# Reading a nanobody interface on a ribosomal-protein-alanine N-acetyltransferase

The surface this nanobody covers runs from a helix and its neighboring loops across several strands, mixing hydrophobic patches with many basic side chains. It belongs to a ribosomal-protein-alanine N-acetyltransferase from Prosthecochloris. Every structure and binding outcome here comes from computation, not experiment.

Target sequence: MNFSGGSGKEDADEASGLLGMRRAELADLGFLCDLEQQAFTSDLISSRSWRRFITLGRVFVCEAAAARCAAAVLLTRKGSAKSRLYSFAVDPAMRGKGVGYRCLRQLLILELNSGRTVVKLEVSERNSAALALYRKAGFKEVDRREGYYQDGTSAIRMSLDLSCFS

Starting nanobody: QVQLQESGGGLVQPGGSLRLSCAASGRIDEDDNMSWFRQAPGKEREFVAVAFRDGGITFYADSVQGRFTVSRDDAKNTVYLQMNSLKPEDTAVYYCAIGEFPFRTASIDYWGQGTQVTVSS

This is the structural model for those sequences.
């Protein structure tokens, strides 16, 4: 399940802005919790477990100058060549400015440079903004769990081969 | 190809304890995690706890943090859930689960049949 969608509109003025992906720190917890609360349905993770995610270096924050604009959670097993993107969320105030796509690309470059060969994720079929974002980045649907959620919504599994990433 | 067998459920008074186990038969993918979910009557199945294959890394739902402990024995392909300080709100069918993305029901590849836990005076 994706906690929030990506950009619905690419903004060429924001494309030249300084964006950086960094590991989250405990000081980011308030920002991360605010993003998660906007997306809550059934994936409840304790605040102690959030601190564990941050401490393990599995949470990333994307920044433009002084503004935090997006966050990602990776559940990659140590030693695996497969990166597992659990969630990617863009601050609602930053939506529609092309920031989501650019932040996602920074994350993918980071994972490629870490020796990963593929990135895997799951997303609800109803999350059209996230689907559009992932397809734009080159993710392809590799599996679908039809009618899995109580409302009949399917879960879509997607994969990106990093050896072809450019 | 993977079959999951839960055990250890039952009836317990508030404040009591239970220990659930789940043995997996067949081959578990090296990227799969073992987790627990539960489903109370009239509710959706929800995440409870996960034991990652990575050296005992664990995560818990807010509602059980500090009361439940998940662990795994990789030699036996078995995951355990120690449930302490049980509350009536913990009454549910508890399911063992295996999958790469353990927090979401849609992400689970294999489910057990479930074991009933009832907390009632």
């Amino acid at each position: 399940m994706n906690f929030s969608g990506g950009s619905g509109k690419e903004d060429a003025d924001e494309a030249s802005g300084l964006l950086g992906m960094r590991r989250a720190e405990l000081a980011d917890l308030g920002f991360l919790c605010d993003l998660e609360q906007q997306a809550f349905t059934s994936d409840l993770i304790s605040s102690r477990s959030w601190r564990r995610f941050i401490t393990l270096g599995r949470v990333f924050v994307c920044e433009a100058a002084a503004a935090r604009c997006a966050a990602a959670v990776l559940l990659t097993r140590k030693g695996s060549a497969k990166s597992r993107l659990y969630s990617f969320a863009v601050d609602p105030a930053m939506r529609g400015k092309g920031v989501g796509y650019r932040c996602l690309r920074q994350l993918l470059i980071l994972e490629l440079n870490s020796g990963r060969t593929v990135v895997k994720l799951e997303v609800s079929e109803r999350n059209s903004a996230a689907l559009a974002l992932y397809r734009k980045a080159g993710f392809k649907e590799v599996d679908r769990r039809e009618g899995y959620y109580q409302d009949g919504t399917s879960a879509i599994r997607m994969s990106l081969d990093l050896s072809c990433f450019s | 190809q993977v079959q999951l067998q839960e055990s250890g459920g039952g009836l317990v008074q508030p404040g009591g304890s239970l220990r659930l186990s789940c043995a997996a038969s067949g081959r578990i993918d090296e990227d799969d995690n073992m987790s627990w979910f539960r489903q109370a009557p009239g509710k959706e199945r929800e995440f409870v706890a996960v034991a990652f294959r990575d050296g005992g890394i664990t995560f818990y739902a807010d509602s059980v943090q500090g009361r439940f402990t998940v662990s795994r024995d990789d030699a036996k392909n078995t995951v355990y859930l120690q449930m302490n300080s049980l509350k009536p709100e913990d009454t549910a069918v508890y399911y063992c689960a295996i999958g790469e993305f353990p927090f979401r029901t849609a992400s689970i590849d294999y489910w057990g049949q479930g074991t009933q836990v009832t907390v009632s005076s």

Residues are numbered sequentially along each chain, not by an antibody scheme, and mutations always belong to the binder. Each step is built on and compared with the reference, the best design so far.

## CDR2 and CDR3 on the helix and strands

Step 1 combines D54L and F59L in CDR2, and computed binding goes down sharply. In the reference, binder D54 rests against target R77, while binder F59 lies on the target helix at S49, R52, F53 and L56. The variant has no reliable pose, so its contacts are unknown. Losing a negative charge beside an arginine or a broad ring on the helix could each be costly.

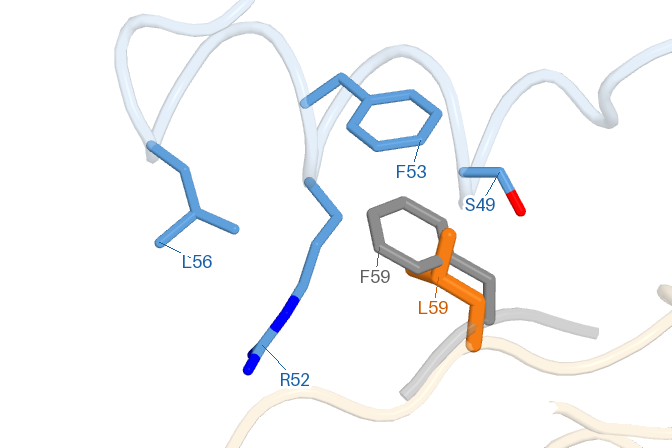
F59L beside target S49, R52, F53 and L56, with the old side chain gray, the new one orange and target residues blue, as in all the close-ups. The close-ups each come from a single predicted structure, whose polar contacts are dashed; only those that persist from model to model count as bonds in the text.

With D54N and F59Y in CDR2 and F101I in CDR3, step 2 is predicted to bind far more weakly. Again the complex cannot be modelled with confidence. The CDR2 substitutions are gentler, but the charge at 54 still disappears, and isoleucine replaces a ring that lay against target R84, Y86 and E122. Their effects cannot be separated.

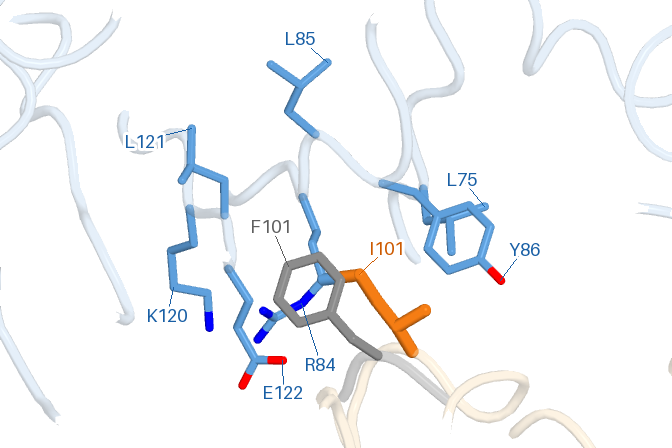
F101I among target residues including R84, Y86 and E122.

Step 3 pairs F52Y in CDR2 with D109F in CDR3, and computed binding drops steeply. Binder F52 only grazes target L75, whereas binder D109 forms salt bridges with target R145 and R157. No dependable pose emerges, but phenylalanine cannot supply that charge pairing, a plausible cost.

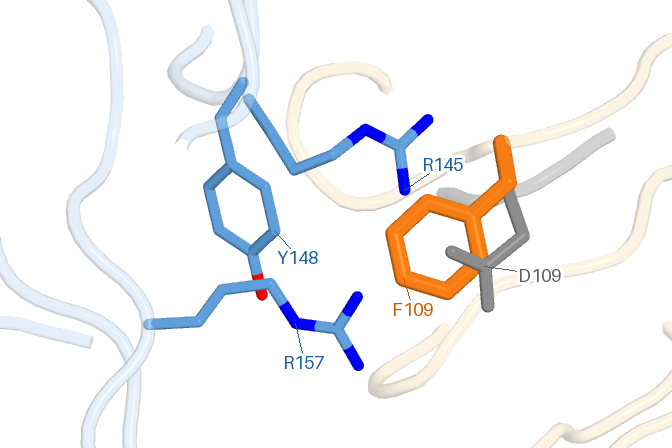
D109F near target R145, Y148 and R157.

Step 4 makes G56D in CDR2 and E100W in CDR3, and the design is predicted to bind more tightly. Position 56 has no lasting target contact either way. Binder E100 formed salt bridges with target R84 and K120; the tryptophan instead spreads across R84, Y86, K120, L121, E122 and R157. Long charged side chains have hydrocarbon stems, which may suit a large flat ring.

The pose also shifts: binder E30 and D31 lose their salt bridges to target R77, and binder D29 pairs with target R145 and R157. Both mutations enter the reference.

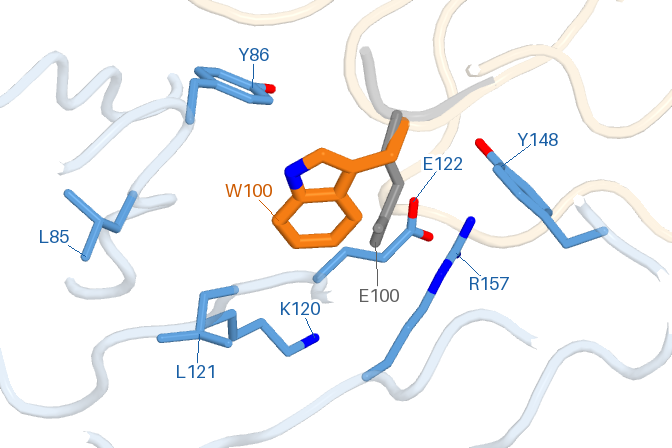
E100W near target Y86, K120, L121, E122 and R157, with the old binder overlaid on the new pose.

## The target's loops and adjoining strands

Computed binding goes down in step 5, which tries I57V in CDR2 and R104F in CDR3. Valine keeps the contact with target L56. Binder R104 formed a salt bridge with target E36 and a hydrogen bond to the D43 backbone; phenylalanine touches target D43, L44 and I45 but makes neither bond. This acidic patch probably prefers a positive hydrogen-bond donor.

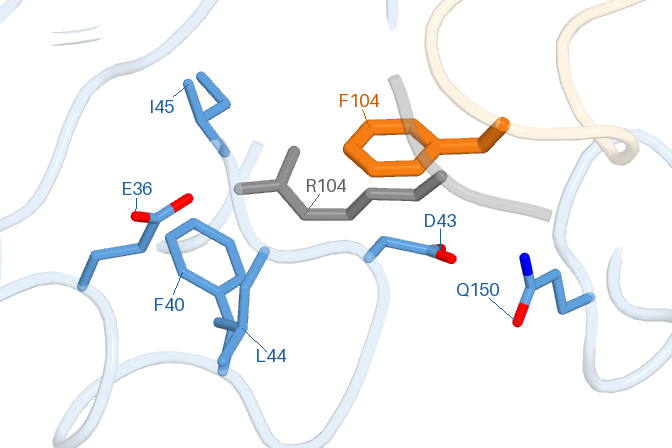
R104F beside target E36, F40, D43, L44 and I45.

Step 6, I57A with W100E, is predicted to bind more weakly. Alanine only brushes target L56. Glutamate regains its salt bridges to target R84 and K120 but gives up the ring's broad coverage, and the pose shifts. Since binder D56 is still present, this suggests that it was not enough to produce the earlier gain.

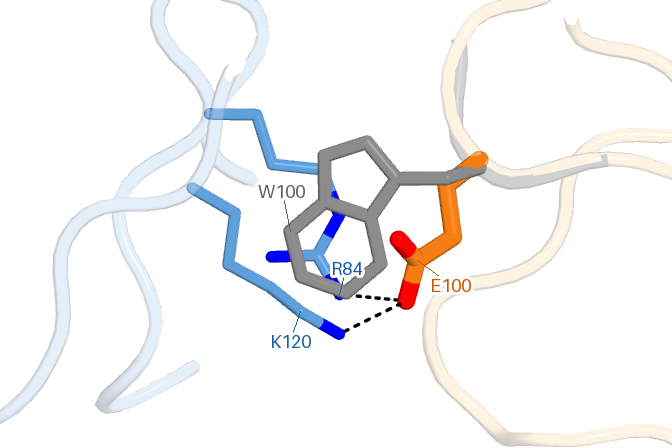
W100E near target R84 and K120, with the old binder overlaid on the new pose.

For step 7, D31S and N33Q in CDR1 join R104L, and computed binding falls a long way. The mutations remove the charge pairing binder D31 with target R84 and K120, lengthen the side chain hydrogen-bonded to target Y86, and take away the arginine facing target E36. With no trustworthy pose, any of them could be responsible.

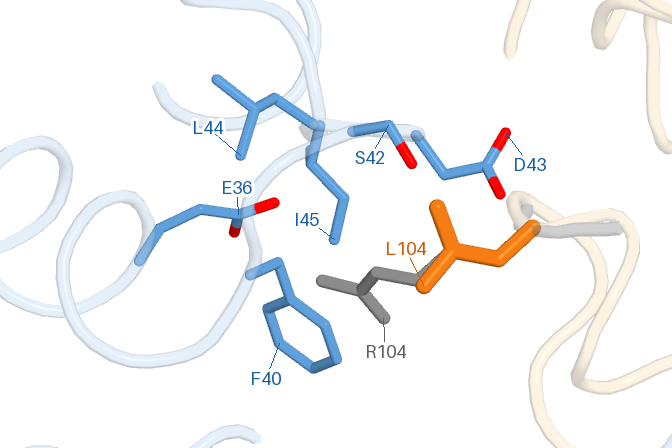
R104L near target E36, F40, D43 and I45, with the variant overlaid on the earlier design's pose.

Step 8 introduces G55Q in CDR2 and F103M in CDR3, and computed binding goes up. Glycine hardly reached the target's R77 and K78. Glutamine lies against both and hydrogen-bonds to target R58 and the T76 backbone, a natural job for an amide beside a polar loop. Methionine keeps the contact with target F53 but loses I45. Elsewhere, binder R27 pairs with target D143, and binder W100 hydrogen-bonds to the target's L85 backbone. The glutamine looks the likelier contributor, though it is not tested alone. This design becomes the reference.

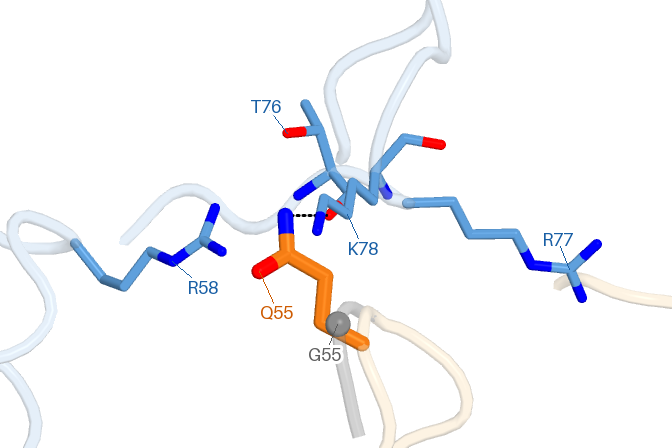
G55Q beside target R58, T76, R77 and K78.

## The strand surface around target Y86

Step 9 combines F52L with W100E and is predicted to bind much more weakly. Binder F52 now sits against target L75 and Y86, and leucine holds neither contact. Glutamate at 100 offers a salt bridge to target K120 in place of the ring's packing and backbone hydrogen bond. The pose moves, perhaps because both rings flanking target Y86 are gone.

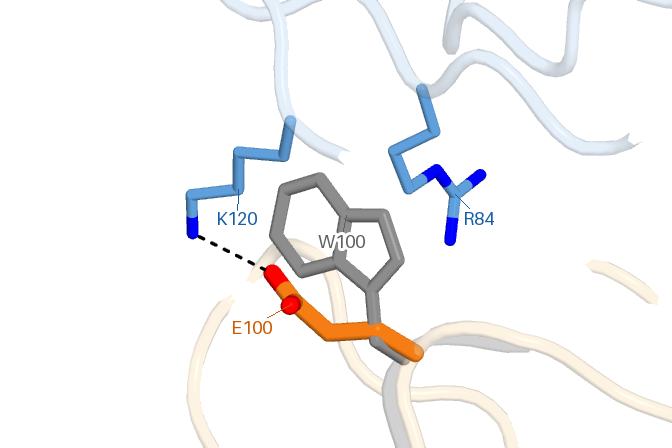
W100E with target R84 and K120, the old binder superimposed on the new pose.

In step 10, W100E comes with A106S, also in CDR3, and computed binding goes down. Alanine only skimmed target Y149, while serine hydrogen-bonds to target D43. Glutamate, however, keeps just the contact with target E122, a like charge. The new polar bonds apparently cannot make up for the lost ring.

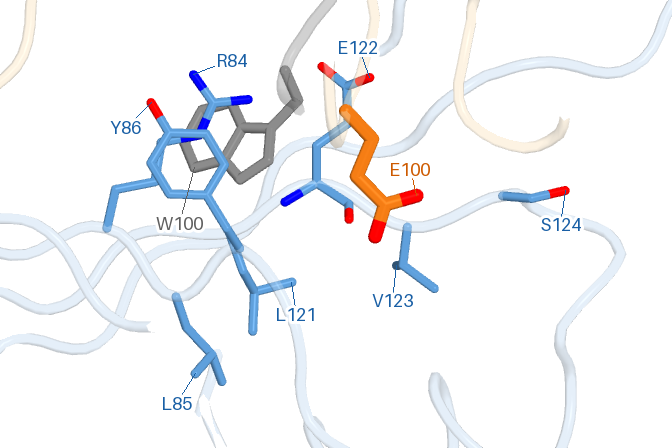
W100E among target R84, L85, Y86, L121 and E122.

D54E and W100E make up step 11, where computed binding goes down heavily. Binder D54 nestles against target L75 and T76, forms a salt bridge with R84, and hydrogen-bonds to Y86 and the T76 backbone. In the shifted pose, E54 rests on target K78 instead, and E100 makes only glancing contacts. The charge at 54 is unchanged, so side-chain length may matter, although the missing tryptophan clouds that inference.

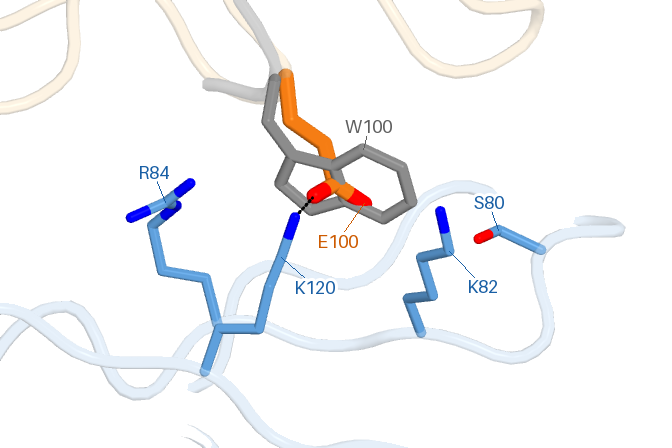
W100E near target S80, K82, R84 and K120, with the old binder overlaid on the new pose.

## CDR1 and the rim of the interface

Step 12 changes all three CDRs through D29S, I57A and T105R, and is predicted to bind more tightly. Binder T105 already hydrogen-bonded to target D43; arginine keeps the bond made through its backbone and adds a salt bridge, matching this acidic loop. Serine at 29 gives up salt bridges to target R145 and R157 but also removes a negative charge close to D143. Alanine at 57 loosens the contact with target L56.

No single mutation can take the credit. Still, I57A is tolerated here, which points toward W100E as the problem in step 6. All three mutations carry forward.

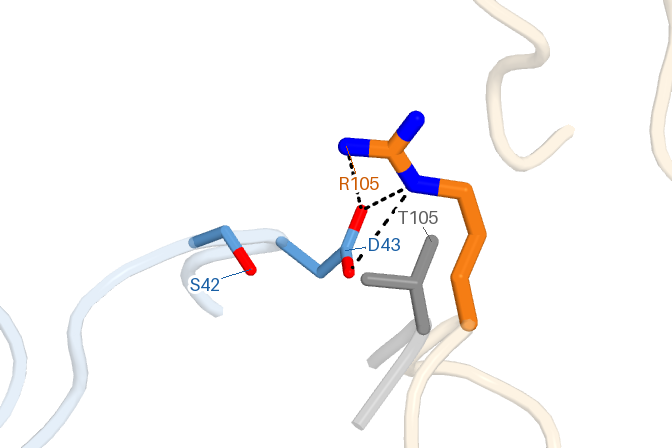
T105R beside target S42 and D43.

Step 13 tries N33G and F101L, and the predicted binding is far weaker. Glycine loses the hydrogen bond from binder N33 to target Y86. Binder F101 spanned target I45, F53 and Y86, whereas leucine touches R84 and Y86 in an altered pose. The ring may be what links the helix to the strands.

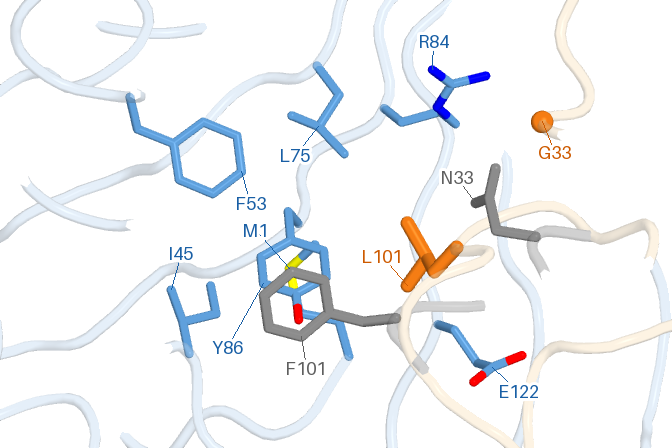
F101L and N33G near target I45, F53, R84 and Y86.

Computed binding also goes down with step 14, comprising I28Y in CDR1, D54Q and F101M. Position 28 goes from grazing target R145 to no stable contact. Glutamine at 54 stays in place but lacks aspartate's salt bridges to target R77 and R84 and its hydrogen bond to Y86. Methionine at 101 retains target Y86 but lets go of I45 and F53. Both charge pairing and hydrophobic coverage seem to suffer.

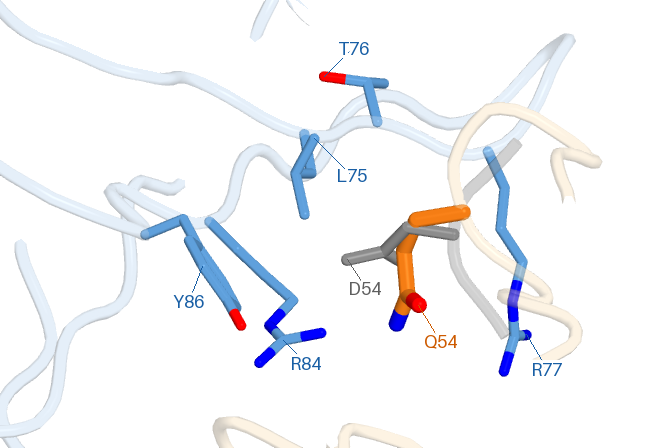
D54Q among target L75, T76, R77, R84 and Y86.

Step 15, with R53Q in CDR2 plus F101E and R104H, is predicted to bind much more weakly. Glutamine replaces a like-charge encounter with target R77 by a hydrogen bond, which looks helpful in isolation. But glutamate at 101 abandons the hydrophobic target residues I45 and F53, and histidine at 104 loses F40 and makes a hydrogen bond to target E36 in place of the salt bridge. These losses probably dominate.

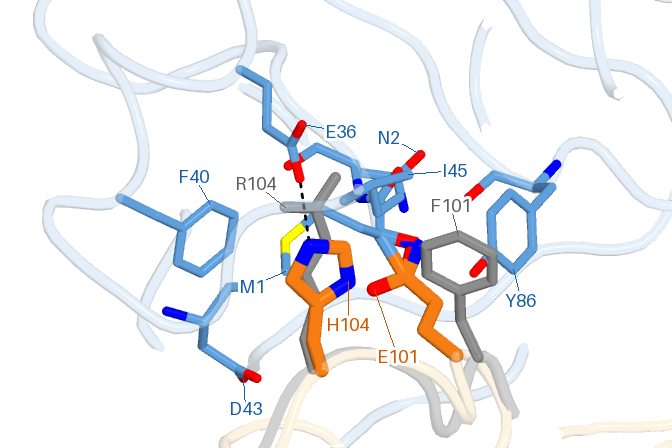
R104H and F101E near target E36, F40, D43, I45 and Y86.

Step 16 restores two starting residues through Q55G and W100E, and computed binding plunges. Glycine loses glutamine's hold on target L75 and the T76 backbone. Glutamate bonds to target R84 and K120 without covering the strands, and the pose shifts. The result fits a useful role for both replaced residues without dividing it between them.

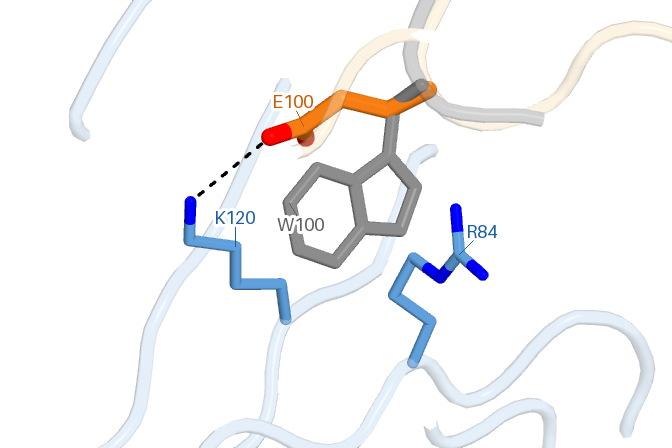
W100E beside target R84 and K120, the old binder superimposed on the new pose.

In step 17, T58R in CDR2 and I108R in CDR3 send computed binding sharply down. Binder position 58 only brushes target R52 before and after. Position 108 goes from a faint contact with target Y148 to a backbone hydrogen bond, while binder R27 loses its bonds to target D143 and R145. The local contacts do not explain so large a drop, though extra positive charge may suit this basic surface poorly.

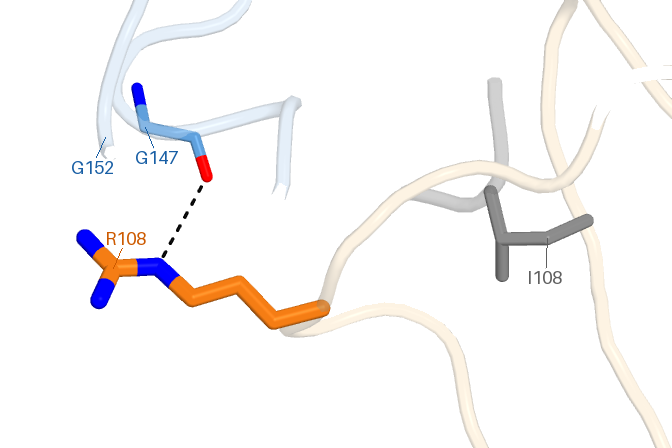
I108R near target G147 and G152, with the old binder overlaid on the new pose.

## The whole interface

The best design overall comes from step 12 and carries D29S, G55Q, G56D, I57A, E100W, F103M and T105R. It has a confidently modelled interface and is predicted to bind far more tightly than the starting nanobody.

Final nanobody: QVQLQESGGGLVQPGGSLRLSCAASGRISEDDNMSWFRQAPGKEREFVAVAFRDQDATFYADSVQGRFTVSRDDAKNTVYLQMNSLKPEDTAVYYCAIGWFPMRRASIDYWGQGTQVTVSS

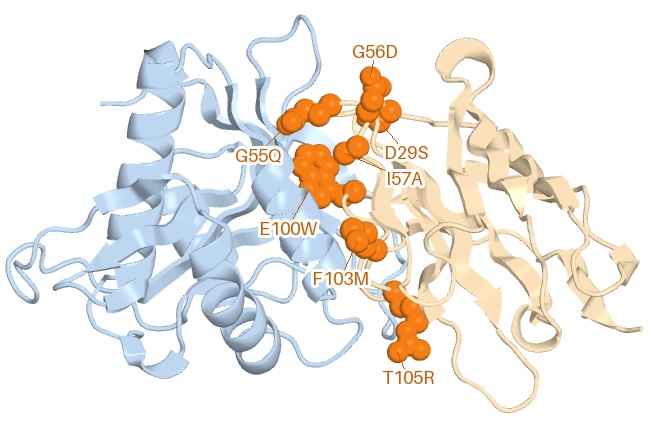
The final complex, with the target pale blue, the binder pale orange and side chains that differ from the start shown as orange spheres.

The predictions favor an aromatic core. The strongest evidence is for tryptophan at binder position 100, covering the strands around target Y86, K120 and E122: every variant returning it to glutamate loses computed binding. Phenylalanines at 52, 59 and 101 add coverage of target L75, Y86 and the helix around F53.

Around that core, the predictions favor matching local charge. Binder E30, D31, D32, D54 and D109 meet the target's lysines and arginines, with the short aspartate preferred at 54. Binder R104 and R105 face the acidic target residues E36 and D43. Amides at binder 33 and 55 supply hydrogen bonds to target Y86 and the T76 backbone, while position 57 can be small.

Because mutations always come in groups, each preference remains an inference. The predictions argue against replacing the rings at 100 and 101 with smaller or acidic residues, removing the charge at 54 or 104, and adding arginines where the target offers no acidic partner.